Nanobody design against an Oceanobacillus SCP2 domain-containing protein

The surface covered by this nanobody is a largely nonpolar patch of an SCP2 domain-containing protein from Oceanobacillus, where helices lie beside beta strands. Every structure described here, and every gain, loss or tie, is a computational estimate rather than a measurement.

Target sequence: MGEIEKLVEELENQLKINPEIVNEIESVVKVSLKDTKEEYILFLKGKNPYVTQEKINNVDCLIQIDTKDFIKLANNKLNTTMAYMTGKLKVKGNIAIALKLQEILQKYNAY

Starting nanobody: DVQLQASGGGSVQAGGSLRLSCVASQNISNIYDLGWYRQVPGSQRERVALILVDKTHYAGSVEGRFTISRDNAKNSIYLQMNNLKPEDSAVYYCRAADWDDYWGQGTQVTVSS

Predicted complex (target, then binder):
Amino acid sequence: MGEIEKLVEELENQLKINPEIVNEIESVVKVSLKDTKEEYILFLKGKNPYVTQEKINNVDCLIQIDTKDFIKLANNKLNTTMAYMTGKLKVKGNIAIALKLQEILQKYNAY
Amino acid sequence: DVQLQASGGGSVQAGGSLRLSCVASQNISNIYDLGWYRQVPGSQRERVALILVDKTHYAGSVEGRFTISRDNAKNSIYLQMNNLKPEDSAVYYCRAADWDDYWGQGTQVTVSS
């Protein structure tokens, strides 16, 4: 199992254990991995949040990032603002959602 | 579709000040990525100042001299430029970004020694 597949599995488990964490964000985030061209949908709203690779219309935020940097972001090891300013991280749509996602991951990554 | 109109450029002696304005055609209160960029011919456009949600960020070469601000009631973004230097001479562009990048047309700043 590769690093990205482990990350997705861990995120899915967190969403099952603590679905209420999405109350602070209530948004759909698309993550596009620039190096692999894989796409993930983080459906972070409602009572049953989930992760999928199925296409969903009408996402609120698109994050474009290399796999290694996304793993760092999810593990609270990436300065997201600096990554955005240097172009390691590209964001389309509502960037406040991307920063809220980072805050949520930082909070729960400490548990 | 958002249109941005930049103004306030001009010629000034080194040590002087200018205030750039950028007026949006629509309400921008829900746009959280706002900035000023500059370009010298033959070079890539560089970020000068950025409002990212509720925080400001500056290029090291202008920190302490330039201040970015927004006025949501006027749909406007500003750049106060103090203690100007000849190396600040460039075309300055405002930017607002959500799903699309919206760019102003540019305003020329020329600083003479």

Residues are numbered sequentially along each chain, not by an antibody scheme. Mutations are always in the binder, and each step modifies the current lead, the best design so far, which is initially the starting nanobody.

Step 1. N30S changes a CDR1 residue with no stable target contact, and W99Y replaces the CDR3 tryptophan that rests on target V59, D60, C61, L62, K92 and G93. Owing to the pair, the predicted complex weakens sharply. The variant has no reliable docked position. The smaller ring at 99 is the likelier cause, since it offers less surface to that broad patch.

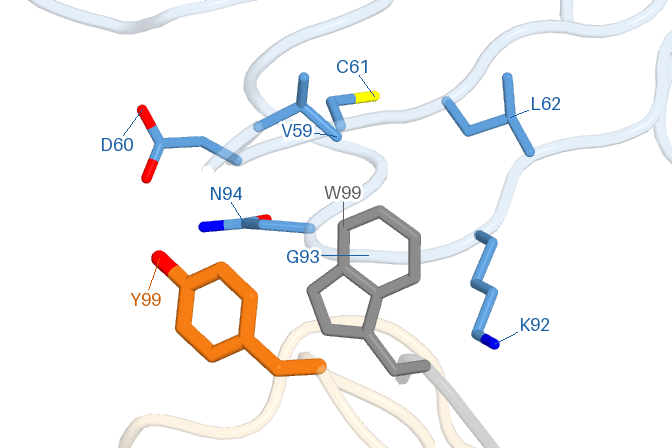
W99Y beside target V59 to L62 and K92 to N94, with the old side chain gray, the new one orange and target residues blue. Only one of the repeated predictions is pictured each time, with dashes for its possible hydrogen bonds; the description keeps to bonds found in a majority of the models.

Step 2. L52G removes a CDR2 side chain lying against target Y84, while D98L alters a CDR3 residue whose backbone hydrogen bonds to that of target G93. By the model's reckoning, this variant is a much weaker binder than the current lead. Its placement is uncertain. Glycine gives up a nonpolar contact and may loosen the loop; leucine could in principle keep the backbone bond, so its part is unclear.

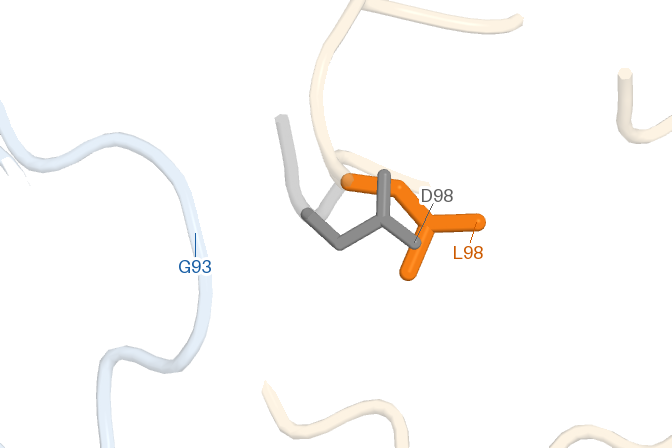
D98L near target G93, with the variant overlaid on the earlier pose.

Step 3. Y32L replaces the CDR1 tyrosine touching target N94 and A96, and W99Y again changes the ring spanning target L62, K92 and their neighbors. With both introduced, predicted affinity falls steeply, and no dependable pose emerges. W99Y has now lost with two different partners, which casts suspicion on it without isolating it.

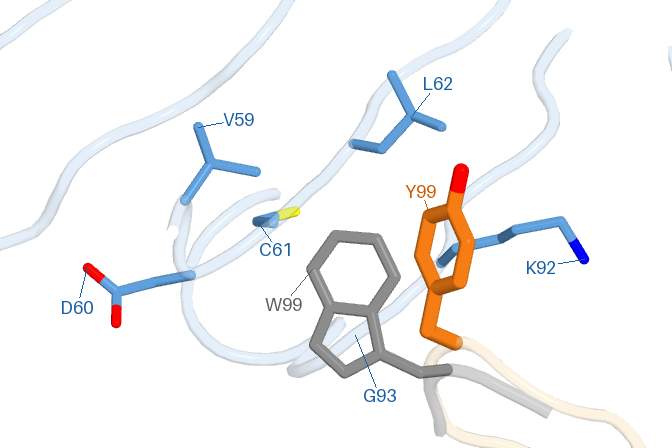
W99Y overlaid on the earlier pose, with target V59 to L62, K92 and G93.

Step 4. Y32T shortens the side chain against target N94 and A96, and V53Y enlarges a CDR2 residue against target A96 and L99. The resulting binder is a far weaker predicted hit than the current lead. The model cannot settle on a binding mode. Threonine may leave a gap, or tyrosine may crowd a spot that accommodates valine.

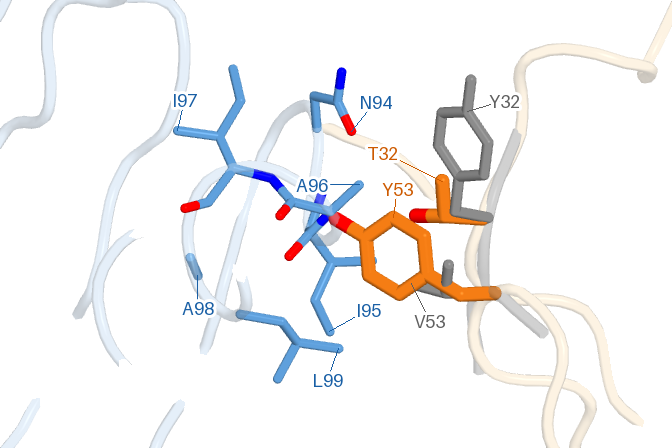
V53Y and Y32T overlaid on the earlier pose, with target N94 to L99.

Step 5. R95F changes a CDR3 arginine that only grazes target Y84, and D98Q changes the residue sharing a backbone bond with target G93. The pair greatly weakens the modelled complex, leaving no trustworthy pose. The old side-chain contacts do little to explain this; both mutations remove a charge, and either might disturb the shape of CDR3.

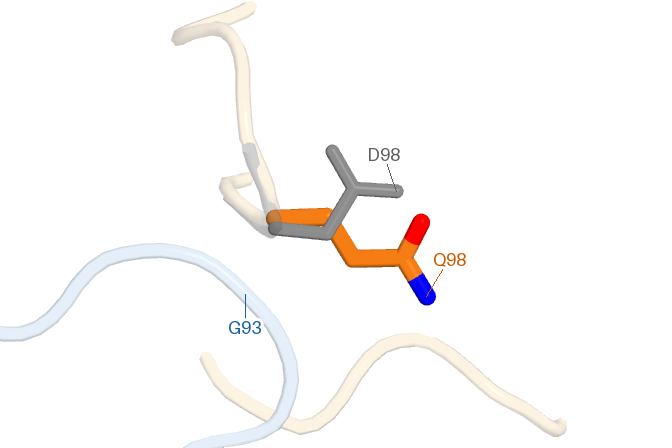
D98Q beside target G93.

Step 6. V53L lengthens the residue touching target A96 and L99, while W99F substitutes another aromatic over the patch around target L62 and K92. The model rates this variant a much poorer binder than the current lead and cannot place it convincingly. Both mutations preserve nonpolar character, which suggests that size and shape matter at one or both positions.

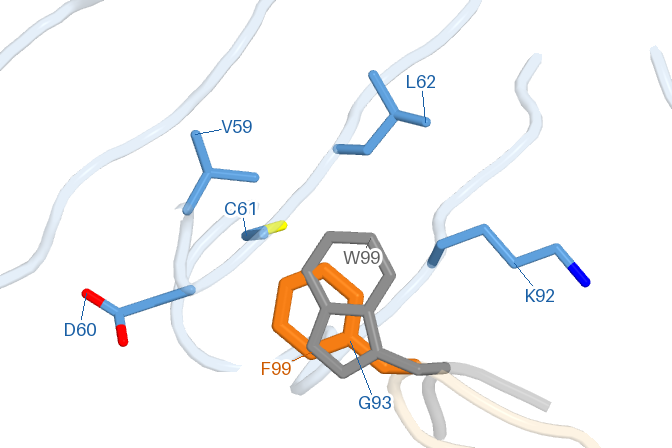
W99F with target V59 to L62, K92 and G93.

Step 7. D33L replaces a CDR1 aspartate that lies against target Y84 and hydrogen bonds to it, and L50M changes a CDR2 residue touching target M85. With these introduced, predicted affinity rises, and the variant becomes the current lead. L33 and M50 both contact target M85, and the binder shifts. Its Y32 leaves target N94 and A96 for Y84, V91 and I95, adding a hydrogen bond to the V91 backbone, while its V53 loses target A96. A more nonpolar surround for M85 and the reseated tyrosine plausibly repay the lost aspartate bond, though neither mutation can be credited alone.

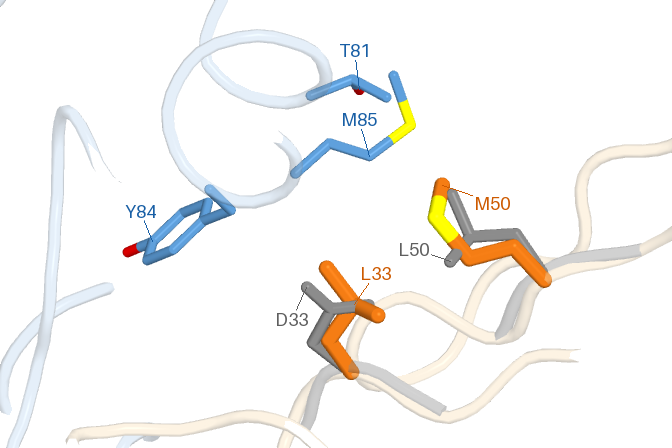
D33L and L50M with target T81, Y84 and M85, the old binder overlaid on the new pose.

Step 8. V53S makes a polar residue of the valine now touching target I95 and L99, and R95K replaces the arginine now hydrogen bonded to the backbone of target M85. This binder is a much weaker computed hit than the current lead, with no well-defined pose. Serine is a poor match for two aliphatic neighbors, and lysine may not reproduce arginine's bonding geometry.

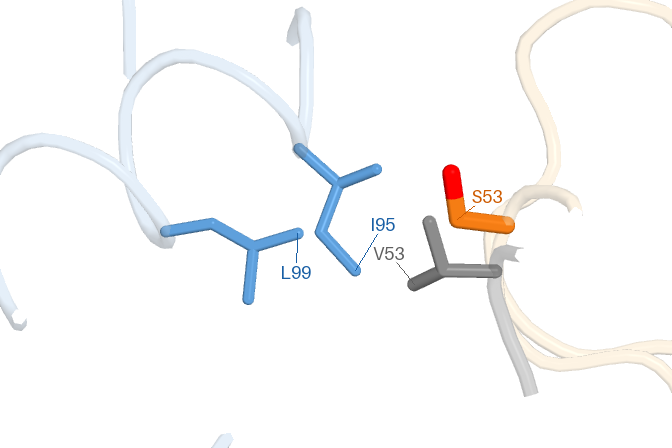
V53S beside target I95 and L99.

Step 9. Y32T removes the ring that contacts target Y84, V91 and I95 and bonds to the V91 backbone; L33N puts an amide where leucine meets target M85. Owing to these mutations, the complex is predicted to weaken severely. The binder's position is unresolved. Shrinking one side chain and making its neighbor polar probably strips too much nonpolar surface from CDR1.

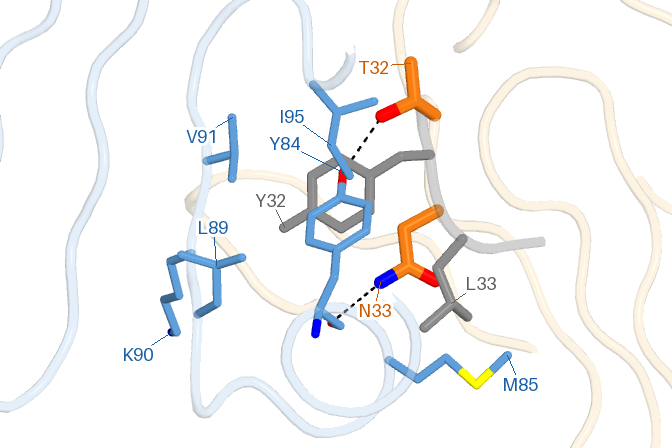
Y32T and L33N with target Y84, M85, L89 to V91 and I95.

Step 10. L52F enlarges the residue against target T81 and Y84, and V53G deletes the side chain against target I95 and L99. By the model's reckoning, the variant binds far more weakly than the current lead. F52 keeps target Y84 and reaches I95 but loses T81, while G53 makes no lasting contact. The added ring apparently cannot compensate for the missing valine, and may itself fit poorly.

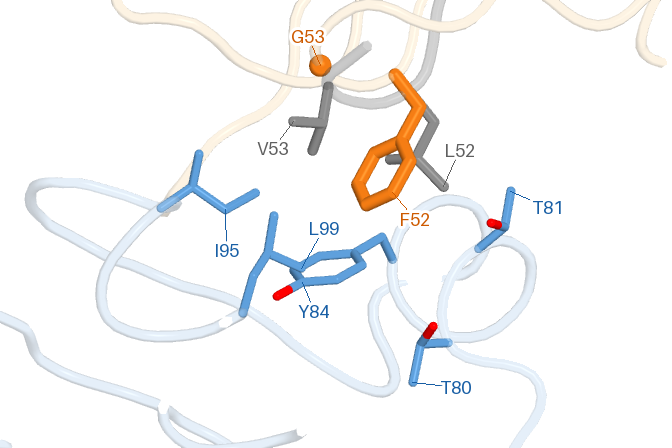
L52F and V53G with target T80, T81, Y84, I95 and L99.

Step 11. Y32L replaces the tyrosine on target Y84, V91 and I95, and L33D returns the residue touching target M85 to aspartate. With both introduced, predicted affinity holds about steady, and the current lead is retained. The pose moves: L32 touches target A96, and D33 regains its contact and hydrogen bond with target Y84. Binder R47 bonds to the target's M85 backbone, and binder M50 and L52 pick up target Y84 and I95, respectively. In exchange, binder L52 and H57 lose target T81, and binder V53 loses target L99. An alternative arrangement seems to compensate, so tyrosine at 32 is not indispensable.

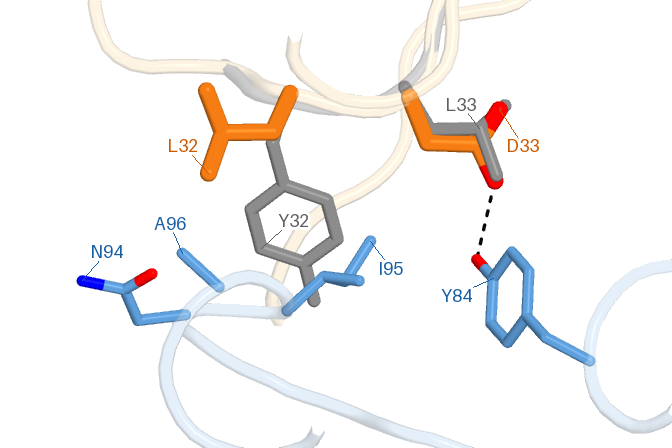
Y32L and L33D with target Y84 and N94 to A96, the old binder overlaid on the new pose.

Step 12. N30H changes the CDR1 residue that lacks a stable contact, and L52V shortens the one against target T81 and Y84. The binder carrying both is a stronger predicted hit and takes over as the current lead. H30 still makes no persistent contact, whereas V52 keeps target T81 and Y84 and adds M85. Binder V53 trades target L99 for Y84, binder H57 trades target T81 for M85, and binder R95 loses its bond to the M85 backbone. Compact valine may seat CDR2 more snugly on this helix, although an indirect contribution from H30 remains possible.

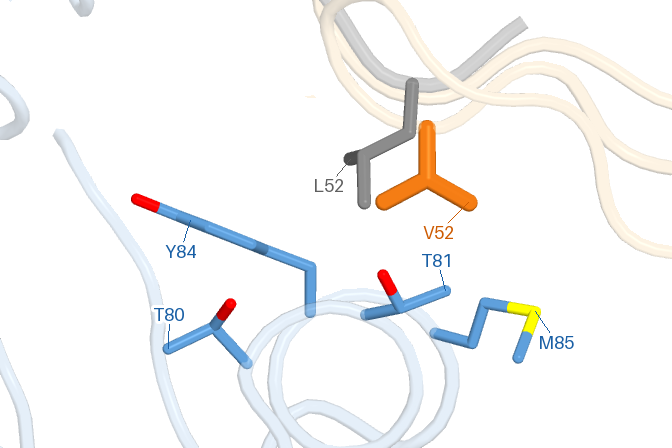
L52V with target T80, T81, Y84 and M85.

Step 13. Y32N replaces the ring lying on target Y84, V91 and I95, and D98Y enlarges a residue now only brushing target K90 and V91. Together they weaken the predicted complex substantially. N32 merely skims target Y84, G93 and I95, without the V91 bond. Y98 meets target K92 and bonds to the G93 backbone. Binder L33 gains target Y84 as binder V53 loses it, and binder R95 recovers its M85 bond. These additions probably fail to offset the loss of nonpolar packing at 32.

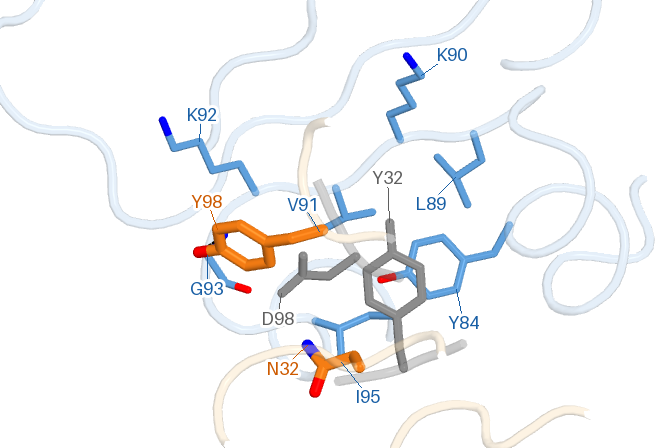
Y32N and D98Y with target Y84, L89 to G93 and I95.

Step 14. V52Q puts a longer, polar side chain where valine meets target T81, Y84 and M85, and H57M replaces the CDR2 histidine on target M85. The model makes this variant a far weaker binder than the current lead and finds no credible docking. Glutamine seems ill suited to the close nonpolar fit at 52, but the methionine's effect cannot be separated out.

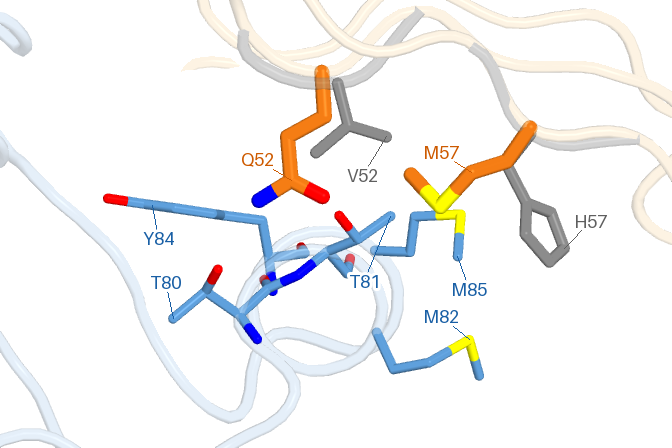
V52Q and H57M overlaid on the earlier pose, with target T80 to M82, Y84 and M85.

Step 15. L33F and V52F install aromatic rings at a position touching target M85 and one touching target T81, Y84 and M85. With them, computed affinity drops sharply. F33 keeps target M85, but F52 contacts target Y84 and I95, as in step 10, and loses T81 and M85. Binder V53 moves from target Y84 to I95, and binder H57 leaves target M85. The extra bulk likely displaces CDR2 from its seat on the helix.

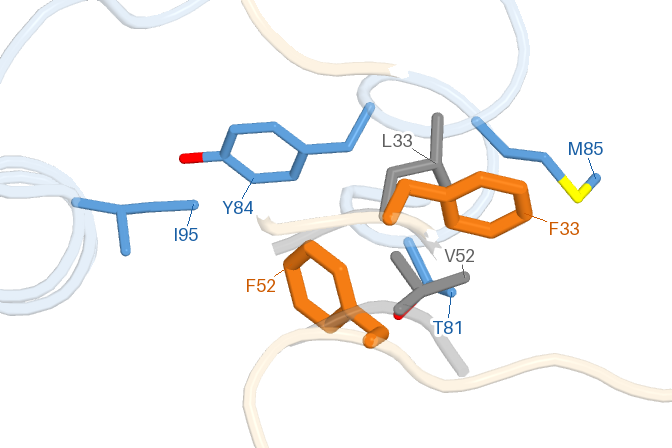
V52F and L33F with target T81, Y84, M85 and I95.

Step 16. Y32M exchanges the tyrosine on target Y84, V91 and I95 for a flexible chain, and H57S shortens the residue on target M85. This binder is a much weaker predicted hit than the current lead, and its orientation is undetermined. Methionine lacks tyrosine's hydroxyl and flat face, here without the D33 that may have compensated in step 11, and serine may fall short of M85.

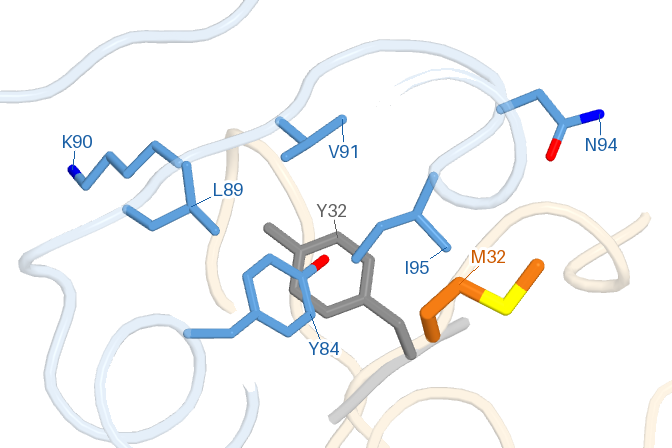
Y32M with target Y84, L89 to V91, N94 and I95.

Step 17. Y32W enlarges the ring on target Y84, V91 and I95. W99Y shrinks the one that now covers target L62, Q64, K90, V91 and K92, at a residue with a backbone hydrogen bond to K90. Owing to the pair, the modelled complex weakens greatly, and no reliable pose remains. Tryptophan may be too large at 32, and tyrosine again may cover too little at 99.

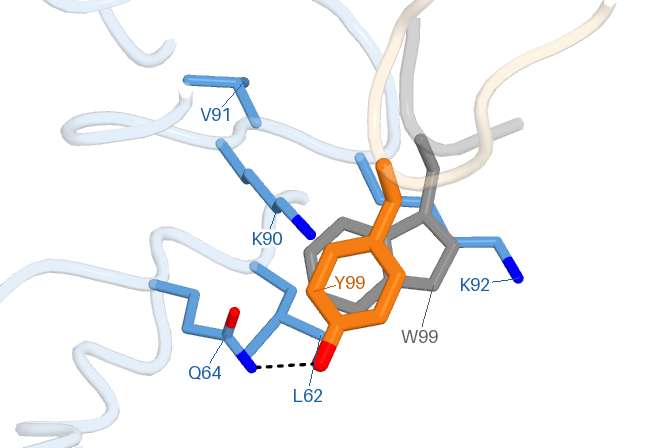
W99Y with target L62, Q64 and K90 to K92.

The best design overall is that of step 12, carrying N30H, D33L, L50M and L52V. It is predicted to bind far better than the starting nanobody, with moderate confidence in its modelled interface.

Final nanobody: DVQLQASGGGSVQAGGSLRLSCVASQNISHIYLLGWYRQVPGSQRERVAMIVVDKTHYAGSVEGRFTISRDNAKNSIYLQMNNLKPEDSAVYYCRAADWDDYWGQGTQVTVSS

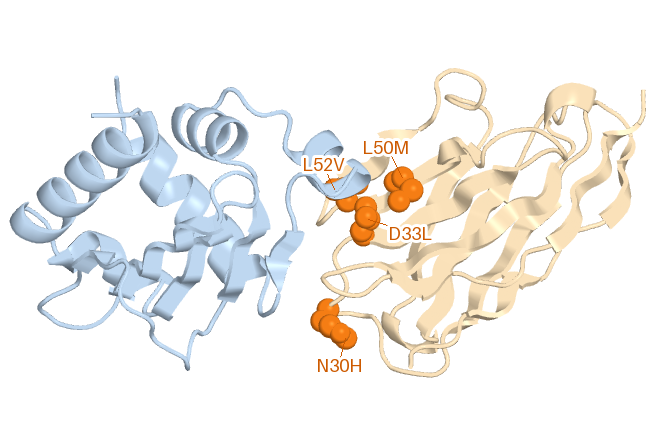
The final complex, with the target pale blue, the binder pale orange and side chains that differ from the start shown as orange spheres.

The predictions favor a binder that grips the target's helical Y84 and M85 while covering the nearby strands. Around target M85, they favor moderately sized nonpolar side chains at binder positions 33, 50 and 52, supported by H57 and framework R47. Valine is the preferred residue at 52, where it also meets target T81 and Y84, and at 53, against Y84. Binder Y32 bridges helix and strand, contacting target Y84, I95 and V91 and hydrogen bonding to the V91 backbone. The only comparable alternative found pairs L32 with D33 in a shifted pose. Binder W99 supplies the broad ring over target L62, Q64 and K90 to K92.

The predictions disfavor smaller aromatics at binder position 99, small polar residues at 32, and glycine, polar or aromatic side chains at 52 and 53. Every variant altering binder H57, R95 or D98 also fares much worse. Because all mutations come in pairs, these preferences are inferences from combinations, and are best supported where a position gives the same result with different partners.